Antibody variants against a DUF302 domain-containing protein from Exiguobacterium

The surface that this antibody covered was mostly helical, with charged side chains lying among small nonpolar ones. It belonged to our target, a DUF302 domain-containing protein from Exiguobacterium. All structures and binding effects here came from computer predictions, and experiments might tell a different story.

The target sequence: MFDYTVTSHHDLDRVMTQLKQALSEASFGVLWEFDLAKKFEEKELSFAENYHILEVCQPKEAHRVVSHDLRAGYFLPCKIVVYTEDGQTKIGMPKPTALMDLADEAALQTVAEEVEHTLRHVIDQSAQ

The starting antibody Fv: VH: QVQLQESGPGLVKPSQTLSLTCSFSGFLFKSGVIAVGWIRQPSGKGLEWLAYIYYDDEKDYNPSLKSRLTISKDTSKNQVSLKITSVTAADTAVYFCARQNNYYTDYWGQGTLVTVSS VL: DIQMTQSTSSLSASVGDRVTITCRASQRLFGKVAWYQQKPGKAVKLLIYYGDRLQSGVPSRFSGSGSGTDYTLTISSLQQEDFATYFCQQYNSDPPTFGQGTKLEIK

Here is the predicted structure of the unmutated complex.
């Protein structure tokens, strides 16, 4: 499975707040946030769910990855999505290890494992 | 087989500079995620991280000690050195050379005791 | 600095016992915890990284668990060679910091 996805009992706004706090405590910055559902509305495309995309970065890890292999930037920054489905809030990401599996570099896979482990904890705690 | 070996003076007088050398083997010091550095342990007390140095000469120092610490490397000799200036009795400890891999320490030396005494 | 607290400084046990050593952090660590074994006259040995991952070559009787601020090292069936001092370490924030250690002694 390419993804790591959890369900929260809390509404989306609370999950978003908890996620941003946990990211900050784990030394991840939110570089960009996009309300996709709002974009669909602006384009007159019907869409029943809330859907937020965040791009997040741990600067030391990103620096190490890109300094090792410039092509690794094709997978940066890490993406986390918070959305509603059937009245529940979900938080998910593509697993960094699944993405780096496409790159043929053992050093990148090691860094991906660290980032993935940290972000799984962030996501789990944000859902509580 | 990864090996790290500390070398130090054993005894240093207060106010002098403590110099330590770590000779290492069994791995390539070329990866940006590998660092070599120093951790110390006063008798019967906890461990305290001091400094790490990376292949590209990036350095991380313990902020509480940074003004007294200098870490350096000699890649041609597979050595990493630490200097601690203006030592006091509080610097008496076993000093370990250590390898960091992705922020945790996967290999340690056996340690060398340094006593600061007049 | 993140403070790591090992509430038990010394613990007595017998071969075959199940032993649990705990470590509490002053803030959330997101799984960035390592456990080390220290024996006199020997190099310190990494046992567990990422809070729950076993280092290569470490016996499977060792395990780690925890999240947030609370982390645990478990030895499922204590062996003669396991009598040592055990340290936790956080590496979520600089500087990396260690617990004070738990000495495991033979009963």
């Amino acid at each position: 499975m390419f993804d790591y996805t959890v369900t929260s009992h809390h509404d989306l706004d609370r999950v978003m707040t908890q996620l941003k706090q946990a990211l900050s405590e784990a030394s991840f910055g939110v570089l960009w946030e996009f309300d996709l559902a709002k974009k669909f509305e602006e384009k007159e495309l019907s869409f029943a769910e809330n859907y937020h995309i965040l791009e997040v970065c741990q600067p030391k890890e990103a620096h190490r990855v890109v300094s090792h292999d410039l092509r690794a930037g094709y997978f940066l920054p890490c993406k986390i999505v918070v959305y509603t489905e059937d009245g529940q809030t979900k938080i998910g990401m593509p697993k960094p290890t699944a993405l780096m599996d496409l790159a043929d570099e053992a050093a990148l896979q090691t860094v991906a494992e660290e980032v993935e482990h940290t972000l799984r904890h962030v996501i789990d705690q944000s859902a509580q | 087989q990864v090996q790290l070996q500390e070398s130090g003076p054993g005894l240093v007088k207060p106010s002098q500079t403590l110099s330590l050398t770590c000779s290492f083997s069994g791995f390539l010091f070329k990866s940006g995620v590998i660092a070599v550095g120093w951790i110390r342990q006063p008798s019967g007390k906890g461990l305290e991280w001091l400094a790490y140095i990376y292949y590209d000469d990036e350095k991380d120092y313990n902020p509480s000690l940074k003004s007294r610490l200098t870490i350096s490397k000699d890649t041609s000799k597979n050595q990493v050195s630490l200097k601690i200036t203006s030592v006091t009795a509080a610097d008496t400890a076993v000093y370990f050379c250590a390898r960091q891999n992705n922020y945790y320490t996967d290999y340690w030396g056996q340690g060398t005791l340094v006593t600061v005494s007049s | 600095d993140i403070q790591m607290t090992q509430s038990t400084s010394s613990l007595s046990a017998s071969v075959g016992d199940r032993v649990t050593i705990t470590c509490r952090a002053s803030q959330r660590l997101f799984g960035k915890v390592a456990w080390y074994q220290q024996k006199p006259g020997k190099a310190v040995k990494l046992l567990i990284y990422y809070g729950d991952r076993l280092q290569s070559g470490v016996p499977s009787r060792f395990s780690g668990s925890g999240s947030g601020t609370d982390y645990t090292l478990t030895i499922s069936s204590l062996q003669q060679e396991d009598f040592a001092t055990y340290f936790c370490q956080q590496y979520n924030s600089d500087p990396p910091t260690f617990g004070q250690g738990t000495k495991l002694e033979i009963k």

Numbering runs sequentially along each chain. Antibody residues are marked heavy or light, and all others are the target's.

At the start, the heavy chain met K60, E61, R64 and E114, while the light chain lay across the helices carrying E25 and H121 and also reached K60. Each variant was built on the best design so far, the parent, and compared with it.

1. We begin with heavy Y54F, in CDR-H2, where the tyrosine had rested against R64 and hydrogen-bonded to it. Predicted binding was about the same, and the parent stayed. Phenylalanine lost the hydrogen bond but kept its ring against R64, suggesting that the hydroxyl had added little.

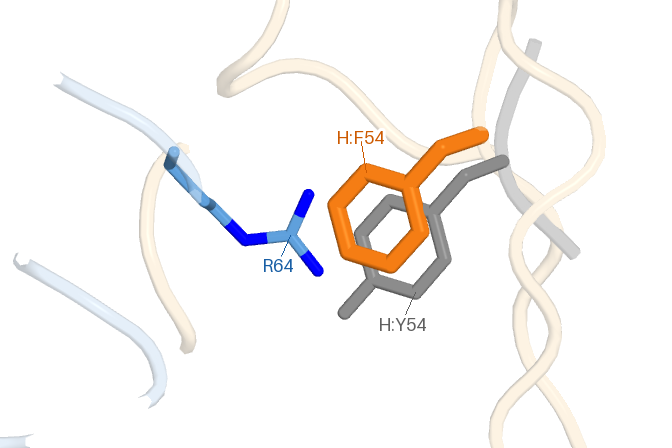
Heavy Y54F is shown beside R64, with the old side chain in gray, the new one in orange and the target in blue. Only one of the repeated predictions is pictured each time, with dashes for its possible hydrogen bonds; the discussion ignores those that don't recur across predictions.

2. Heavy N102L changed a CDR-H3 asparagine that had only grazed V111. This variant ranked higher and became the parent. Leucine settled against E61 and R64. Elsewhere, heavy D56 gained a salt bridge to R64 and light Q27 a hydrogen bond to the E25 backbone, while heavy Y54 lost its bond to R64. Even charged residues have hydrocarbon stems, and leucine probably covered these better than asparagine could.

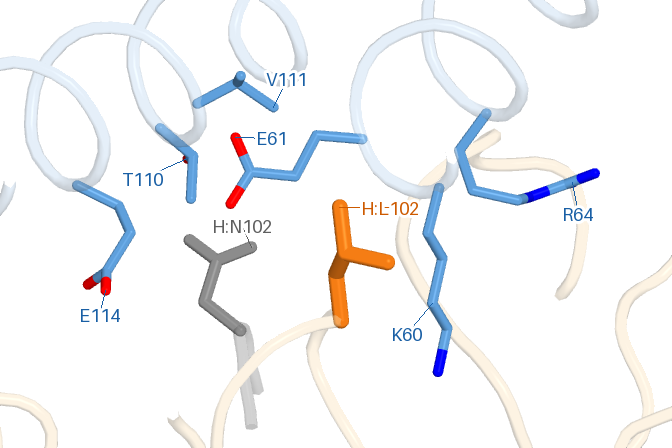
Heavy N102L is shown among target residues E61, R64, V111 and E114.

3. Light R28Y/F30D altered CDR-L1 in two places. The arginine had formed a salt bridge with E25 and a hydrogen bond with Q125, and the phenylalanine had nestled among A22, E25, A26, H121, V122 and Q125. Predicted binding was far weaker, and the pair was dropped. The antibody could not be placed reliably, so there were no new contacts to read. Losing the salt bridge and putting an acid into a partly nonpolar site near E25 could both have hurt, but their shares could not be separated.

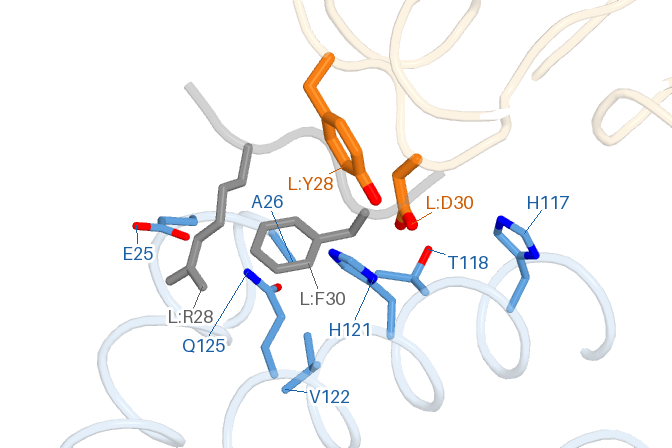
Light R28Y/F30D is shown with target residues E25, A26, H121, V122 and Q125.

4. Heavy D56I replaced the CDR-H2 aspartate that paired with R64. The swap was predicted to be harmless, though it brought no gain and was not kept. Isoleucine merely brushed H63, and heavy L102 shifted from R64 toward V111 and E114. The salt bridge seemed dispensable, perhaps because heavy E58 offered R64 another acidic partner.

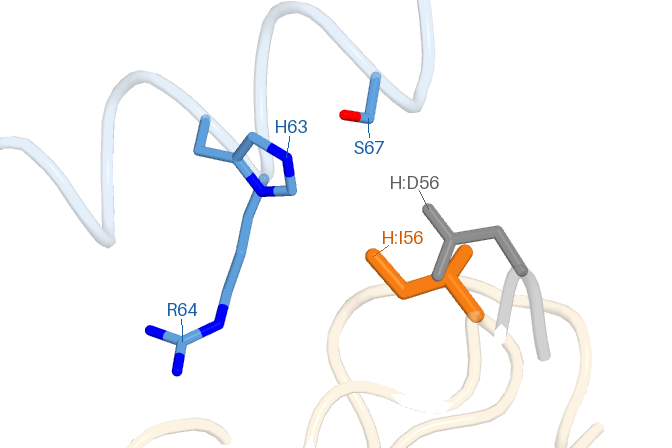
Heavy D56I is shown near target residues H63, R64 and S67.

5. With heavy L102R, arginine took the place of the leucine lying against E61 and R64. The variant ranked far lower, so leucine remained. Arginine made only glancing contact with E61, R64 and E114, and R64 lost its bonds to heavy G32 and heavy D56. Despite the acids nearby, a long, positive side chain may have crowded and repelled R64.

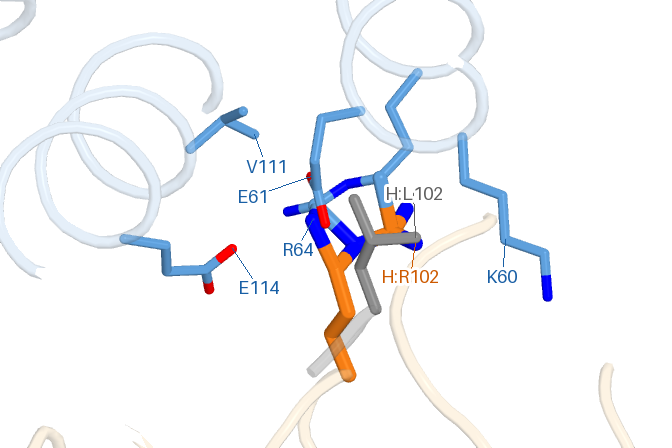
Heavy L102R is shown with target residues E61, R64 and E114.

6. Heavy L102E put the opposite charge in place of that same leucine beside E61 and R64. Predicted binding was weaker, and the parent stood. Glutamate did form a salt bridge with R64, but heavy D56 and heavy E58 lost theirs, and heavy D60 lost its bridge to K60. The new pairing apparently displaced existing ones. With both charges faring worse than leucine, this position seemed to prefer a nonpolar side chain.

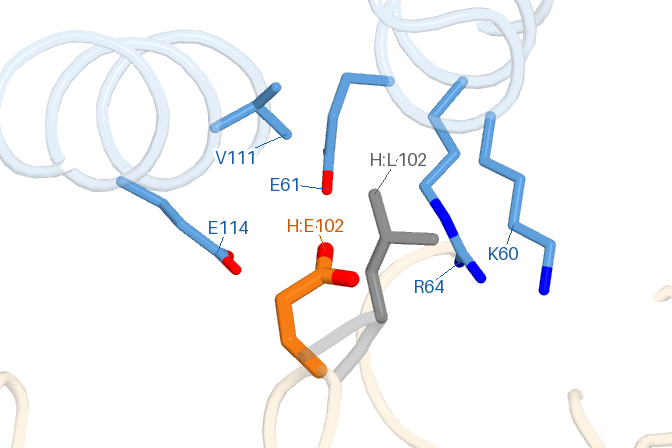
Heavy L102E is shown with target residues K60, E61 and R64.

7. Heavy Q100S shortened a CDR-H3 residue that had no lasting contact with the target. The ranking hardly moved, and glutamine stayed. Serine also made no consistent contact, which probably explained the indifference, although heavy Y103 gained a hydrogen bond to E61.

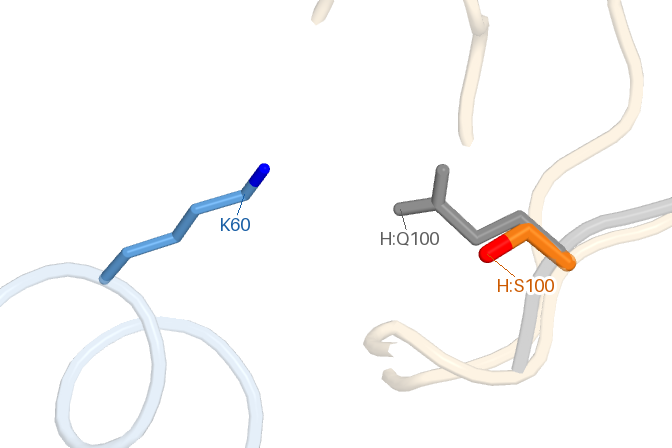
Heavy Q100S is shown with target residue K60.

8. Next came heavy Y103F/light N92L, one swap in each chain's third CDR. The tyrosine had leaned on E61 and E114, and the asparagine had hydrogen-bonded to the E25 backbone and, through its own backbone, to S27. Together the swaps were predicted to be harmless, but neither was carried forward. Phenylalanine kept the tyrosine's neighbours and added V111, leucine lay against A26, and light K32 gained salt bridges to E61 and E114. These new contacts may have offset the lost hydrogen bonds.

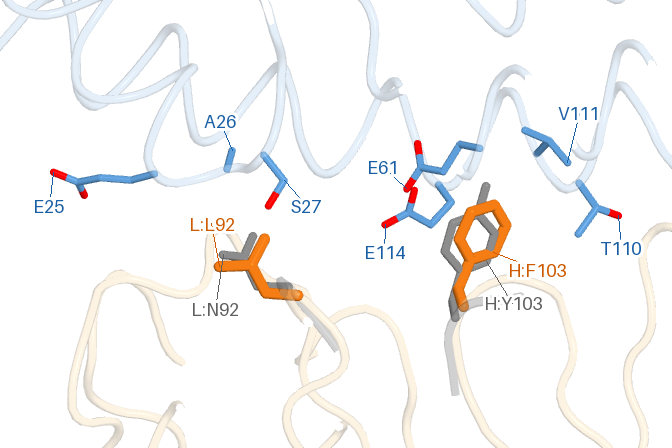
Heavy Y103F/light N92L is shown with target residues E25, A26, S27, E61, V111 and E114.

9. Light Y50H exchanged rings in CDR-L2, where tyrosine had lain against E114 and H117, with backbone-mediated hydrogen bonds to both. The variant ranked about level with the parent, which was retained. Histidine touched E113, E114 and H117, hydrogen-bonded to E114 and kept the backbone bond to H117. Either ring seemed able to do the job.

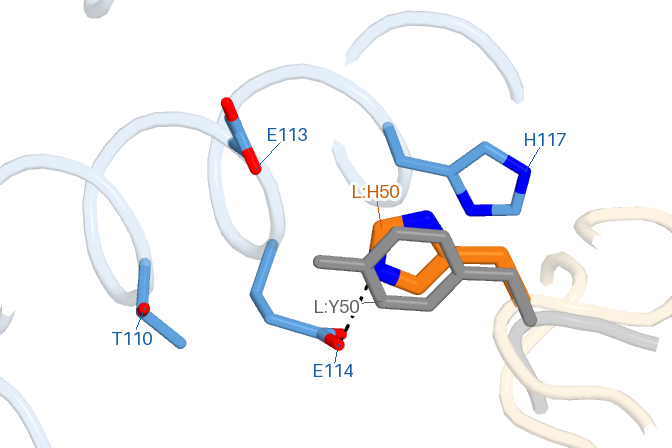
Light Y50H is shown against target residues E113, E114 and H117.

10. Light F30I changed only the phenylalanine lodged between A22, E25 and A26 on one helix and H121, V122 and Q125 on another. The swap was predicted to be harmful and was set aside. Isoleucine reached just A26 and T118, while light R28 lost its bond to Q125 and light K32 its contact with T118. Being nonpolar was apparently not enough, and it probably took the broad ring to fill the space between the helices.

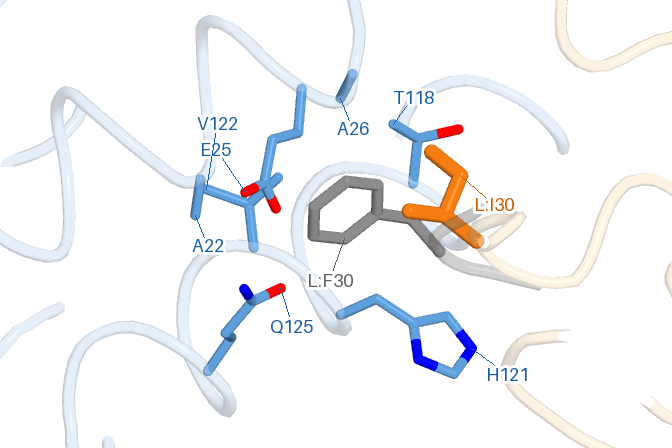
Light F30I is shown among target residues A22, A26, T118, H121, V122 and Q125.

11. Heavy G32F added a side chain in CDR-H1, where glycine had offered a backbone hydrogen bond to R64. Predicted binding was stronger, and this became the new parent. The ring lay among R64, V65, H68, A107, L108 and V111, while heavy L102 moved from R64 to V111 and E114. Covering this largely nonpolar patch may have helped, as may replacing a flexible glycine.

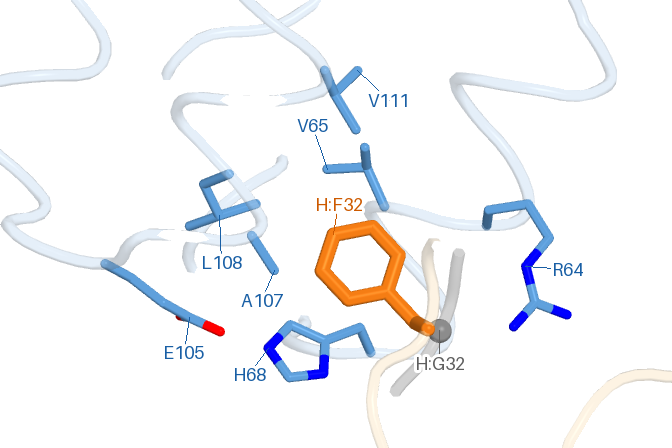
Heavy G32F is shown among target residues R64, V65, H68, A107, L108 and V111.

12. Next door, heavy S31N replaced a serine that just skimmed A107. Predicted binding was essentially unchanged, and serine stayed. Asparagine skimmed A107 in the same way, so the position probably lay too near the rim for this modest change to matter.

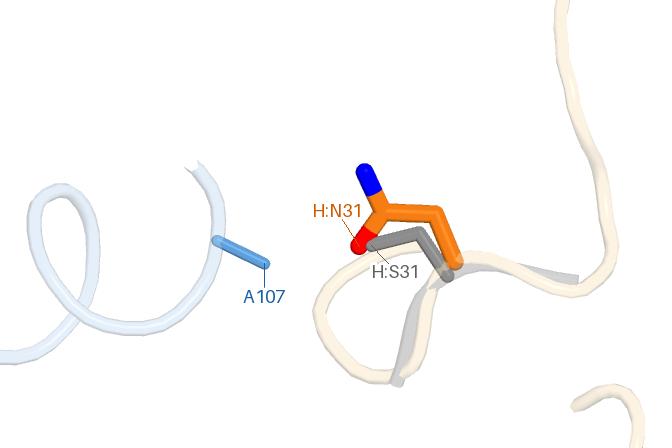
Heavy S31N is shown beside target residue A107.

13. Light G31L put leucine at a CDR-L1 glycine in faint contact with H117 and H121. It ranked lower than the parent and was discarded. Leucine pressed against H121, and light N92 and light S93 gained hydrogen bonds to S27, but heavy L102 came away from V111 and E114. The added bulk may have nudged the antibody out of its better seating.

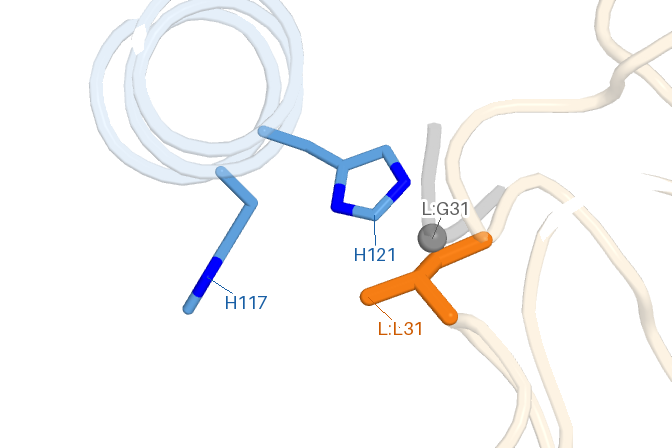
Light G31L is shown beside target residues H117 and H121.

14. Heavy F32A trimmed away the ring that touched R64, V65, H68, A107, L108 and V111. The variant ranked about the same, and the parent kept phenylalanine. Alanine touched H68 and made a backbone hydrogen bond to R64. Heavy V33, Y55 and E58 found new contacts with T110, H68 and H63, respectively, while heavy L102 left V111 and E114. So the ring was not essential. Perhaps the neighbours compensated, or perhaps much of the earlier gain had come simply from replacing glycine.

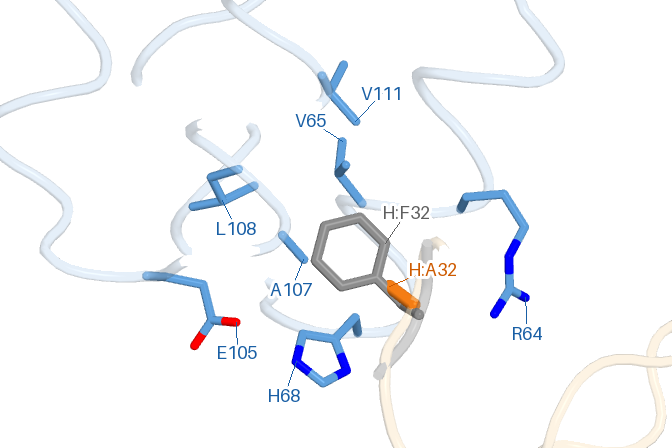
Heavy F32A is shown with target residues R64, V65, H68, A107, L108 and V111.

15. Heavy Y54F/light K32R combined an earlier swap with one in CDR-L1. The tyrosine had rested on R64, and the lysine had touched T118 and hydrogen-bonded to the A26 backbone. The pair was predicted to be helpful and was kept. Phenylalanine still rested on R64, while arginine preserved the lysine's contacts and added a salt bridge to E114 and a hydrogen bond to T118. Arginine's broad, charged tip offered a plausible explanation, especially as heavy Y54F had been neutral before. That test used a different parent, however, so the gain could be assigned only to the pair.

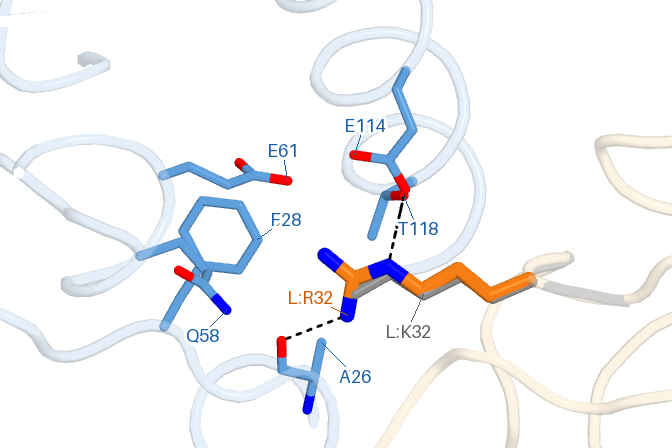
Light K32R is shown among target residues A26, E61, E114 and T118.

The best design therefore carried heavy G32F/Y54F/N102L and light K32R. It ranked far higher than the start, and its interface was predicted with confidence.

Its sequence: VH: QVQLQESGPGLVKPSQTLSLTCSFSGFLFKSFVIAVGWIRQPSGKGLEWLAYIFYDDEKDYNPSLKSRLTISKDTSKNQVSLKITSVTAADTAVYFCARQNLYYTDYWGQGTLVTVSS VL: DIQMTQSTSSLSASVGDRVTITCRASQRLFGRVAWYQQKPGKAVKLLIYYGDRLQSGVPSRFSGSGSGTDYTLTISSLQQEDFATYFCQQYNSDPPTFGQGTKLEIK

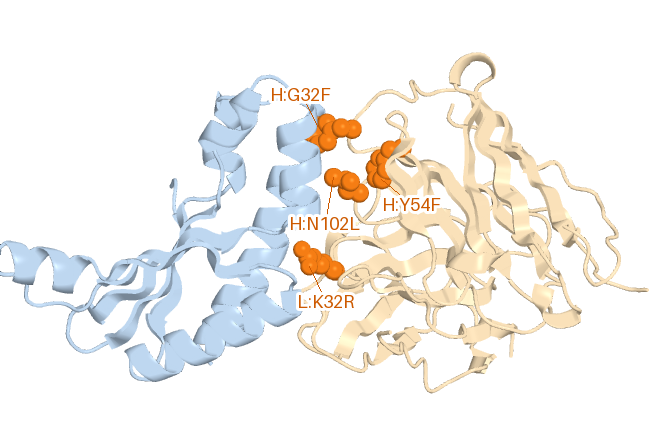
The whole final complex is shown with the target in pale blue, the antibody in pale orange and the side chains that differ from the start as orange spheres.

So what did this target want? On the light chain, the predictions favored an aromatic ring at position 30, between the helices carrying A26 and H121, with glycine beside it at 31. The best design also had arginine at light 32, linking A26, E114 and T118, and at light 28, facing E25. Either tyrosine or histidine served at light 50.

On the heavy chain, they favored nonpolar leucine at 102 and something more than glycine at 32, where alanine did about as well as phenylalanine. Rings at heavy 54 and 103 lay against R64 and E61 with no evident need for their hydroxyls, and acids at heavy 56, 58 and 60 and light 94 met R64 and K60, though the one at heavy 56 was dispensable.

The changes to avoid, by these predictions, were a charge of either sign at heavy 102, bulk at light 31 and loss of the ring at light 30.